# Designing a Nanobody Against FliW

Target, flagellar assembly factor FliW: MKKIKTKPYGEIEVSERQRIYFPEGIIGFEDVKYYYLLDSREGPFYWLQAESIPELAFLLVNPRLFMEDYELMVREEDIKSLNPESKDDIIDFAIVTVPEDPSRISANLMGPIIINRKTKVAKQVISLNEKYTVKHYILDEMKKRNANLVKSR

Starting nanobody, numbered sequentially like the target: QVQLVESGGGLVQAGGSLRLSCAASGRTSSLIVMGWFRQAPGKERESVAAIILLLGITHYADSVKGRFTISRDNSKNTVYLQMNSLKPEDTAVYYCAASSDYDDFLRGEQLYWGQGTQVTVSS

Every structure and binding outcome here is computed, not measured.

## Design 1

Would you expect I52L+L54V+D104N to loosen the binder's hold? In CDR2, Ile52 contacts FliW's Leu139, and Leu54 its Leu65 and Met142; CDR3's Asp104 has no stable partner.

Result: Yes, the predicted hold loosens greatly, with no reliable placement on FliW. Reshaping two contact residues may spoil the fit, but no mutation is isolated.

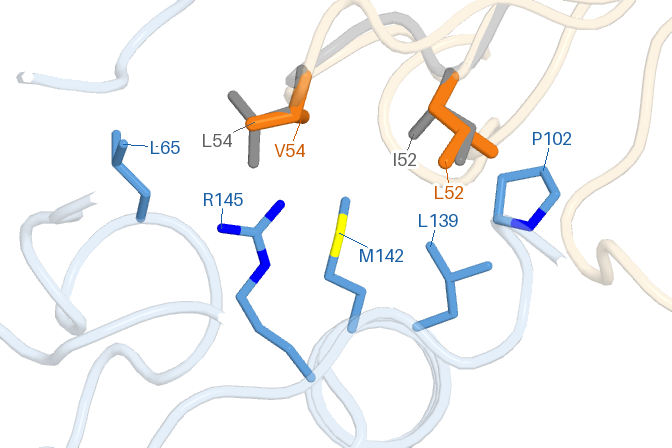
I52L and L54V near FliW's Leu65, Leu139 and Met142, with old side chains gray, new ones orange and target residues blue. In every panel, a dashed line is a polar contact in that particular model; the text goes by what most predictions agree on, which may be fewer bonds.

## Design 2

Does L55A+I57V+Y102F improve affinity? CDR2's Leu55 and Ile57 share FliW's Phe45 and Ile105, with Leu55 also reaching Ile138 and Met142. CDR3's Tyr102 meets FliW's Pro102, Ser103 and Leu139.

Result: No, predicted affinity is far poorer, and the binding position is uncertain. All three side chains shrink, plausibly leaving gaps.

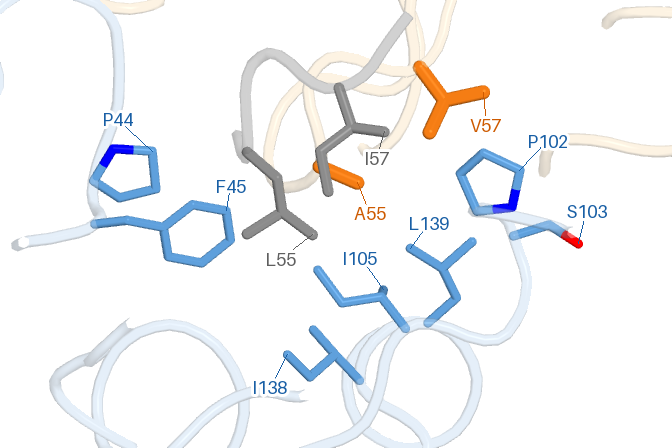
L55A and I57V near FliW's Phe45, Ile105 and Ile138.

## Design 3

Does L55G, at the leucine nestled among FliW's Phe45, Ile105, Ile138 and Met142, weaken binding?

Result: Yes, predicted binding is far weaker, with no dependable pose. Glycine has no side chain to fill this hydrophobic site, suggesting that leucine anchors the interface.

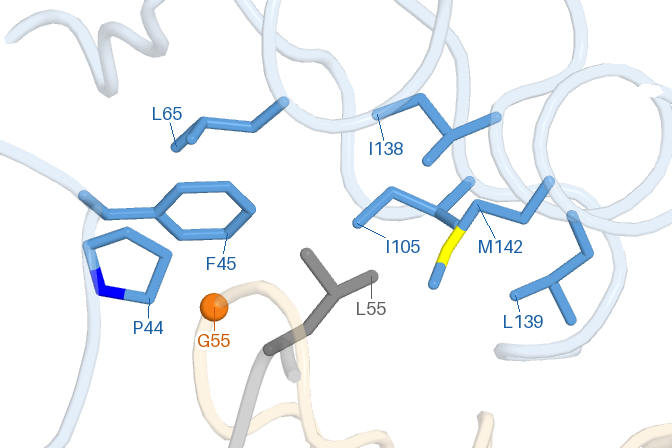
L55G near FliW's Phe45, Ile105, Ile138 and Met142.

## Design 4

Would you expect S30D+L55M+I57F to loosen the hold? CDR1's Ser30 makes a backbone hydrogen bond with FliW's Asn146, while Leu55 and Ile57 cover the patch around its Phe45.

Result: Yes, the modelled hold loosens. Asp30 keeps the bond, Met55 trades FliW's Met142 for Leu139, and Phe57 adds its Val98 and Pro102. The binder's Leu54 shifts from FliW's Leu65 to Pro44, and framework Arg72 gains a salt bridge with FliW's Glu42. These contacts do not clearly explain the loss.

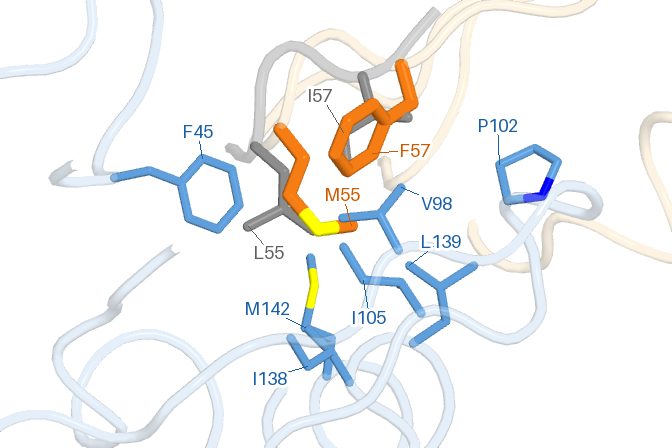
L55M and I57F near FliW's Phe45, Val98, Pro102 and Ile105.

## Design 5

Does L106M, at a CDR3 position without lasting target contact, improve affinity?

Result: Yes, predicted affinity is better, making this the running best. Met106 also lacks a steady partner, and the binder's Ile57 loses FliW's Ile105, so the contacts leave the gain unexplained.

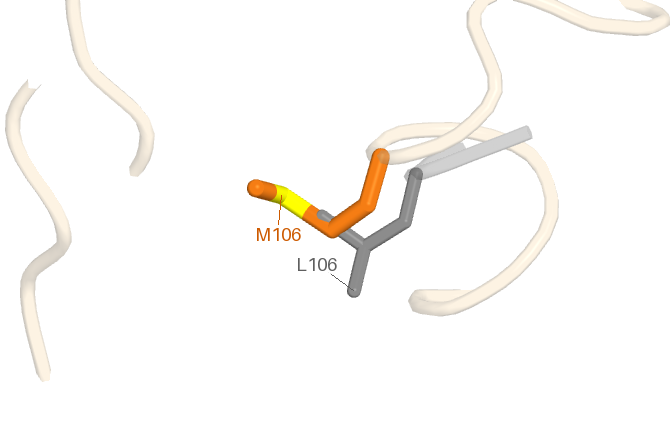
L106M, with no target residue close enough to draw.

## Design 6

Does L55I+D101L+D103R weaken binding? Leu55 fills the hydrophobic site; in CDR3, Asp101 forms a salt bridge with FliW's Lys143 and Asp103 grazes its Ser103.

Result: Yes, predicted binding is much weaker, without a trustworthy pose. Isoleucine's different branching, the removal of Asp101's charge or the added arginine could each contribute.

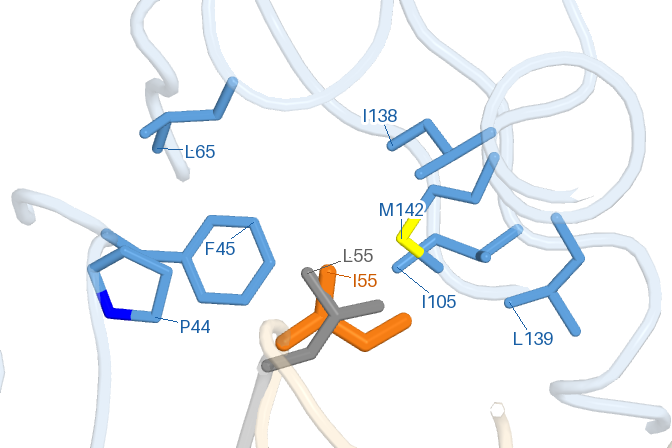
L55I near FliW's Phe45, Ile105, Ile138 and Met142.

## Design 7

Would you expect S30Q+I32E+D101N to loosen the hold? Ser30 bonds to FliW's Asn146, CDR1's Ile32 rests against its Met142 and Lys143, and Asp101 pairs with that lysine.

Result: Yes, the computed hold loosens sharply, and no clear binding mode emerges. Putting charge on a hydrophobic contact while neutralizing a salt-bridge partner may be costly.

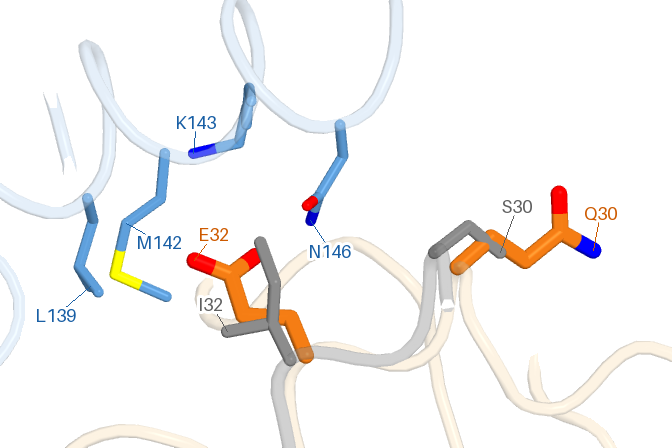
I32E and S30Q near FliW's Met142, Lys143 and Asn146.

## Design 8

Does S29Y+S30Y+L55W improve affinity? CDR1's Ser29 brushes FliW's Asn146, Ser30 bonds to it, and Leu55 occupies the hydrophobic site.

Result: No, predicted affinity is far poorer, with no credible placement. Tryptophan may overfill the site, though the tyrosines could also be responsible.

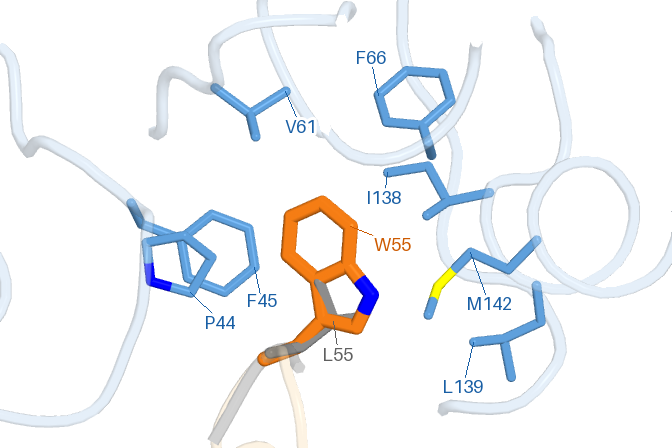
L55W near FliW's Phe45, Ile138 and Met142.

## Design 9

Does L55G weaken binding with Met106 present? Leu55 still contacts FliW's Phe45, Ile105, Ile138 and Met142.

Result: Yes, predicted binding is again far weaker and the pose unresolved. Met106 apparently cannot compensate for an empty hydrophobic site.

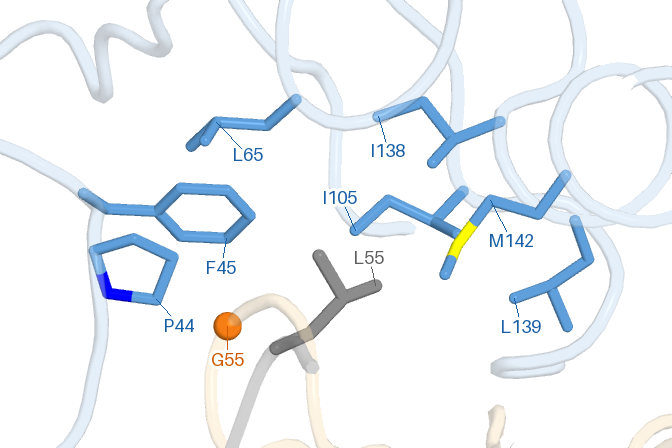
L55G amid FliW's Phe45, Ile105, Ile138 and Met142.

## Design 10

Would you expect S29R+S30G+Y102F to loosen the hold? Both serines adjoin FliW's Asn146, and Tyr102 lies against its Pro102, Ser103 and Leu139.

Result: Yes, the predicted hold loosens. Arg29 finds no stable partner, Gly30 loses the hydrogen bond, and Phe102 loses FliW's Pro102, although Ile57 regains its Ile105. Thinner contact overall may explain the decline.

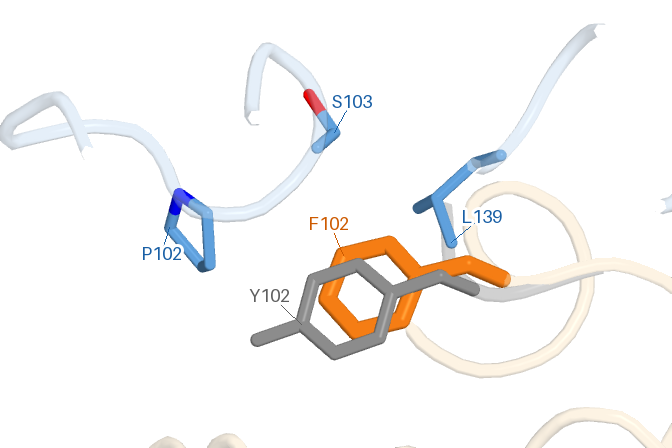
Y102F beside FliW's Pro102, Ser103 and Leu139.

## Design 11

Does Y102E, replacing the ring against FliW's Pro102, Ser103 and Leu139, improve affinity?

Result: No, computed affinity is far poorer. Glu102 keeps FliW's Leu139 and gains a salt bridge with its Lys143, but loses Pro102 and Ser103. An exposed charge pair probably cannot replace a ring's broad packing.

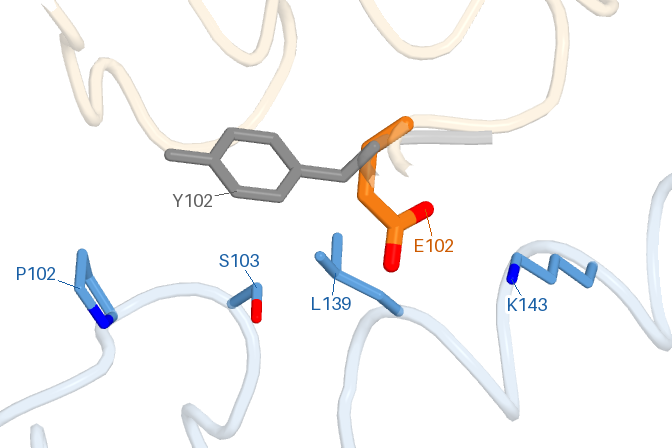
Y102E near FliW's Pro102, Ser103, Leu139 and Lys143.

## Design 12

Does S29G, at the serine skimming FliW's Asn146, weaken binding?

Result: No, predicted binding is essentially unchanged, and the running best stays. Gly29 skims the same residue, so serine's side chain seems to contribute little.

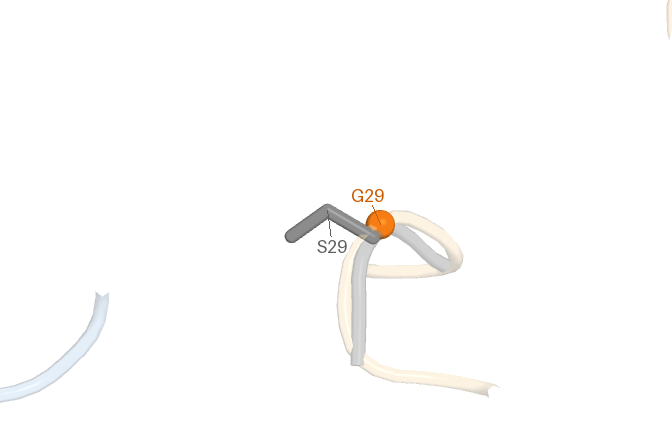
S29G, with no target residue near enough to show.

## Design 13

Would you expect S29F+L54E+Y102W to loosen the hold? Ser29 grazes FliW's Asn146, Leu54 contacts its Leu65 and Met142, and Tyr102 its Pro102, Ser103 and Leu139.

Result: No, the predicted hold tightens greatly, and all three mutations join the running best. Phe29 reaches FliW's Leu149, Val150 and Arg153. Glu54 gives up Leu65, keeps Met142 and forms a salt bridge with FliW's Arg145, while Trp102 retains tyrosine's partners. New hydrophobic coverage and charge pairing plausibly help, though their shares are unknown.

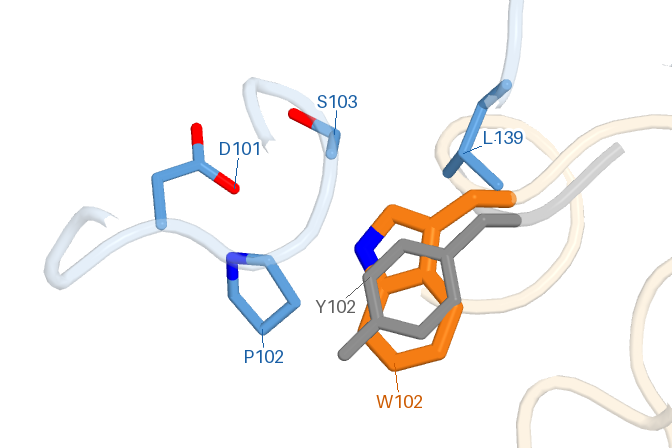
Y102W beside FliW's Pro102, Ser103 and Leu139.

## Design 14

Does S30I+L53P+L111N improve affinity? Ser30 now only brushes FliW's Asn146; CDR2's Leu53 and CDR3's Leu111 make no consistent contact.

Result: Yes, predicted affinity is better, and all three carry forward. Ile30 lightly meets FliW's Asn146 and Val150, while Pro53 and Asn111 remain without partners. Ile57 recovers FliW's Ile105, and Arg72 forms a salt bridge with its Glu42. The benefit may be indirect, perhaps through loop shape.

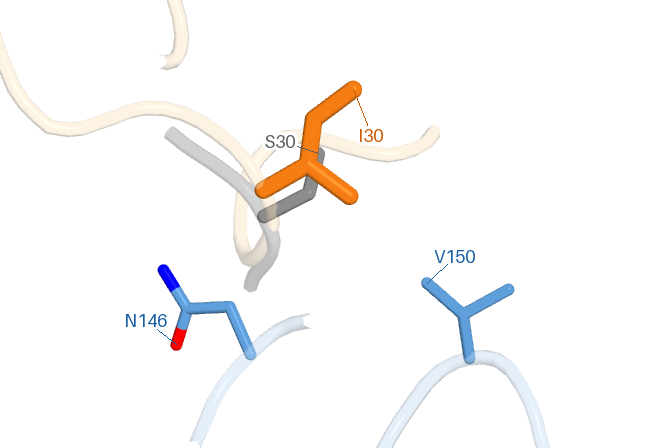
S30I near FliW's Asn146 and Val150.

## Design 15

Does D101R, at the aspartate paired with FliW's Lys143, weaken binding?

Result: Yes, predicted binding is weaker. Arg101 still touches the lysine, but like charges replace the salt bridge. Repulsion may shift the binder: Leu55 loses FliW's Ile105, Arg72 its bridge to Glu42, and Trp102 its contact with Leu139.

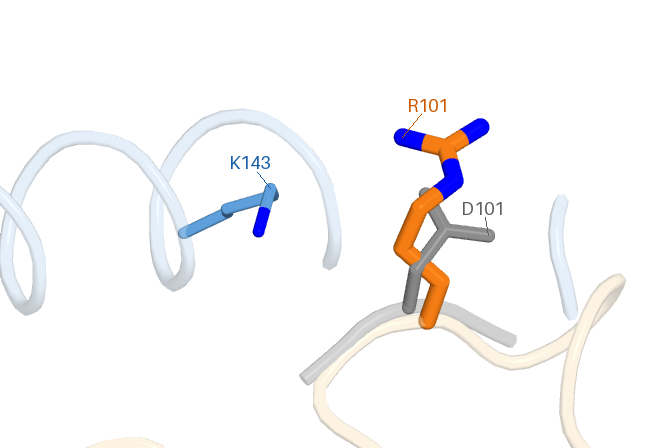
D101R beside FliW's Lys143.

## Design 16

Would you expect W102Y to loosen the hold? Trp102 covers FliW's Pro102, Ser103 and Leu139.

Result: No, the modelled hold is about the same, and Trp102 stays. Tyrosine keeps those partners, suggesting that Design 13's gain comes mainly from S29F, L54E or both.

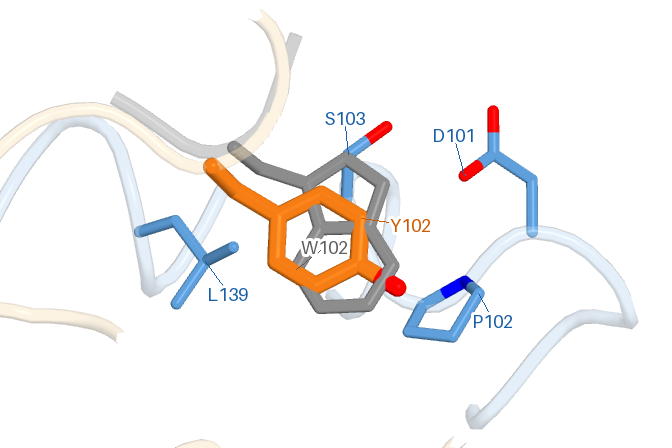
W102Y beside FliW's Pro102, Ser103 and Leu139.

## Design 17

Does I32W, at the isoleucine against FliW's Met142 and Lys143, improve affinity?

Result: No, predicted affinity is far poorer, and the binder has no convincing placement. Tryptophan is probably too bulky to sit against this helix.

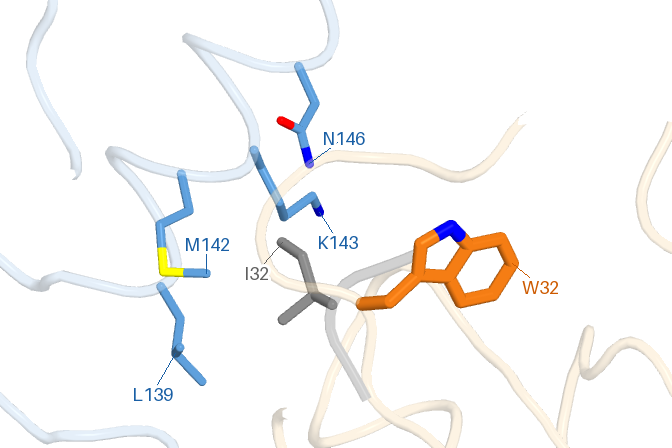
I32W laid onto the running best's pose, near FliW's Met142 and Lys143.

## Design 18

Does W102F, at the ring covering FliW's Pro102, Ser103 and Leu139, weaken binding?

Result: No, predicted binding is about equal, so the running best stays. Phenylalanine preserves those contacts, suggesting that any of the three aromatics suffices here and that Design 10's decline may stem from its CDR1 mutations.

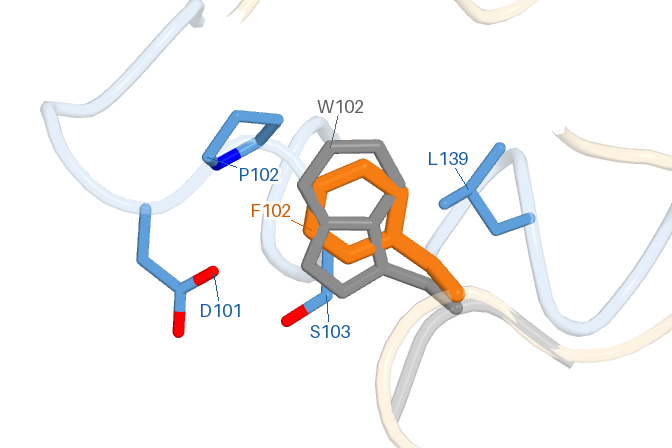
W102F beside FliW's Pro102, Ser103 and Leu139.

## What FliW Wants From a Binder

Design 14 is the overall best, with a confidently modelled interface and far better predicted binding than the start. It carries S29F+S30I+L53P+L54E+Y102W+L106M+L111N.

Final sequence: QVQLVESGGGLVQAGGSLRLSCAASGRTFILIVMGWFRQAPGKERESVAAIIPELGITHYADSVKGRFTISRDNSKNTVYLQMNSLKPEDTAVYYCAASSDWDDFMRGEQNYWGQGTQVTVSS

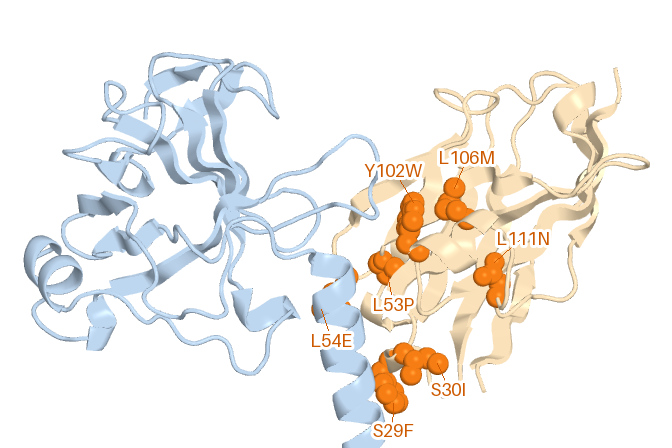
The final complex, with FliW pale blue, the binder pale orange and side chains differing from the start as orange spheres.

The predictions favor a well-fitted hydrophobic core: binder Leu55 among FliW's Phe45, Ile105, Ile138 and Met142, flanked by the binder's isoleucines at 32, 52 and 57. They favor an aromatic at binder position 102, against FliW's Pro102, Ser103 and Leu139, and an acid at 101 facing its Lys143. Phe29, against FliW's Leu149, Val150 and Arg153, and Glu54, paired with its Arg145, are favored together but not separately established. The binder's Arg72 adds a salt bridge with FliW's Glu42.

The predictions argue against glycine at binder position 55, tryptophan at 32, arginine at 101 and glutamate at 102. Every other replacement of Leu55 also fares worse, though always alongside other mutations.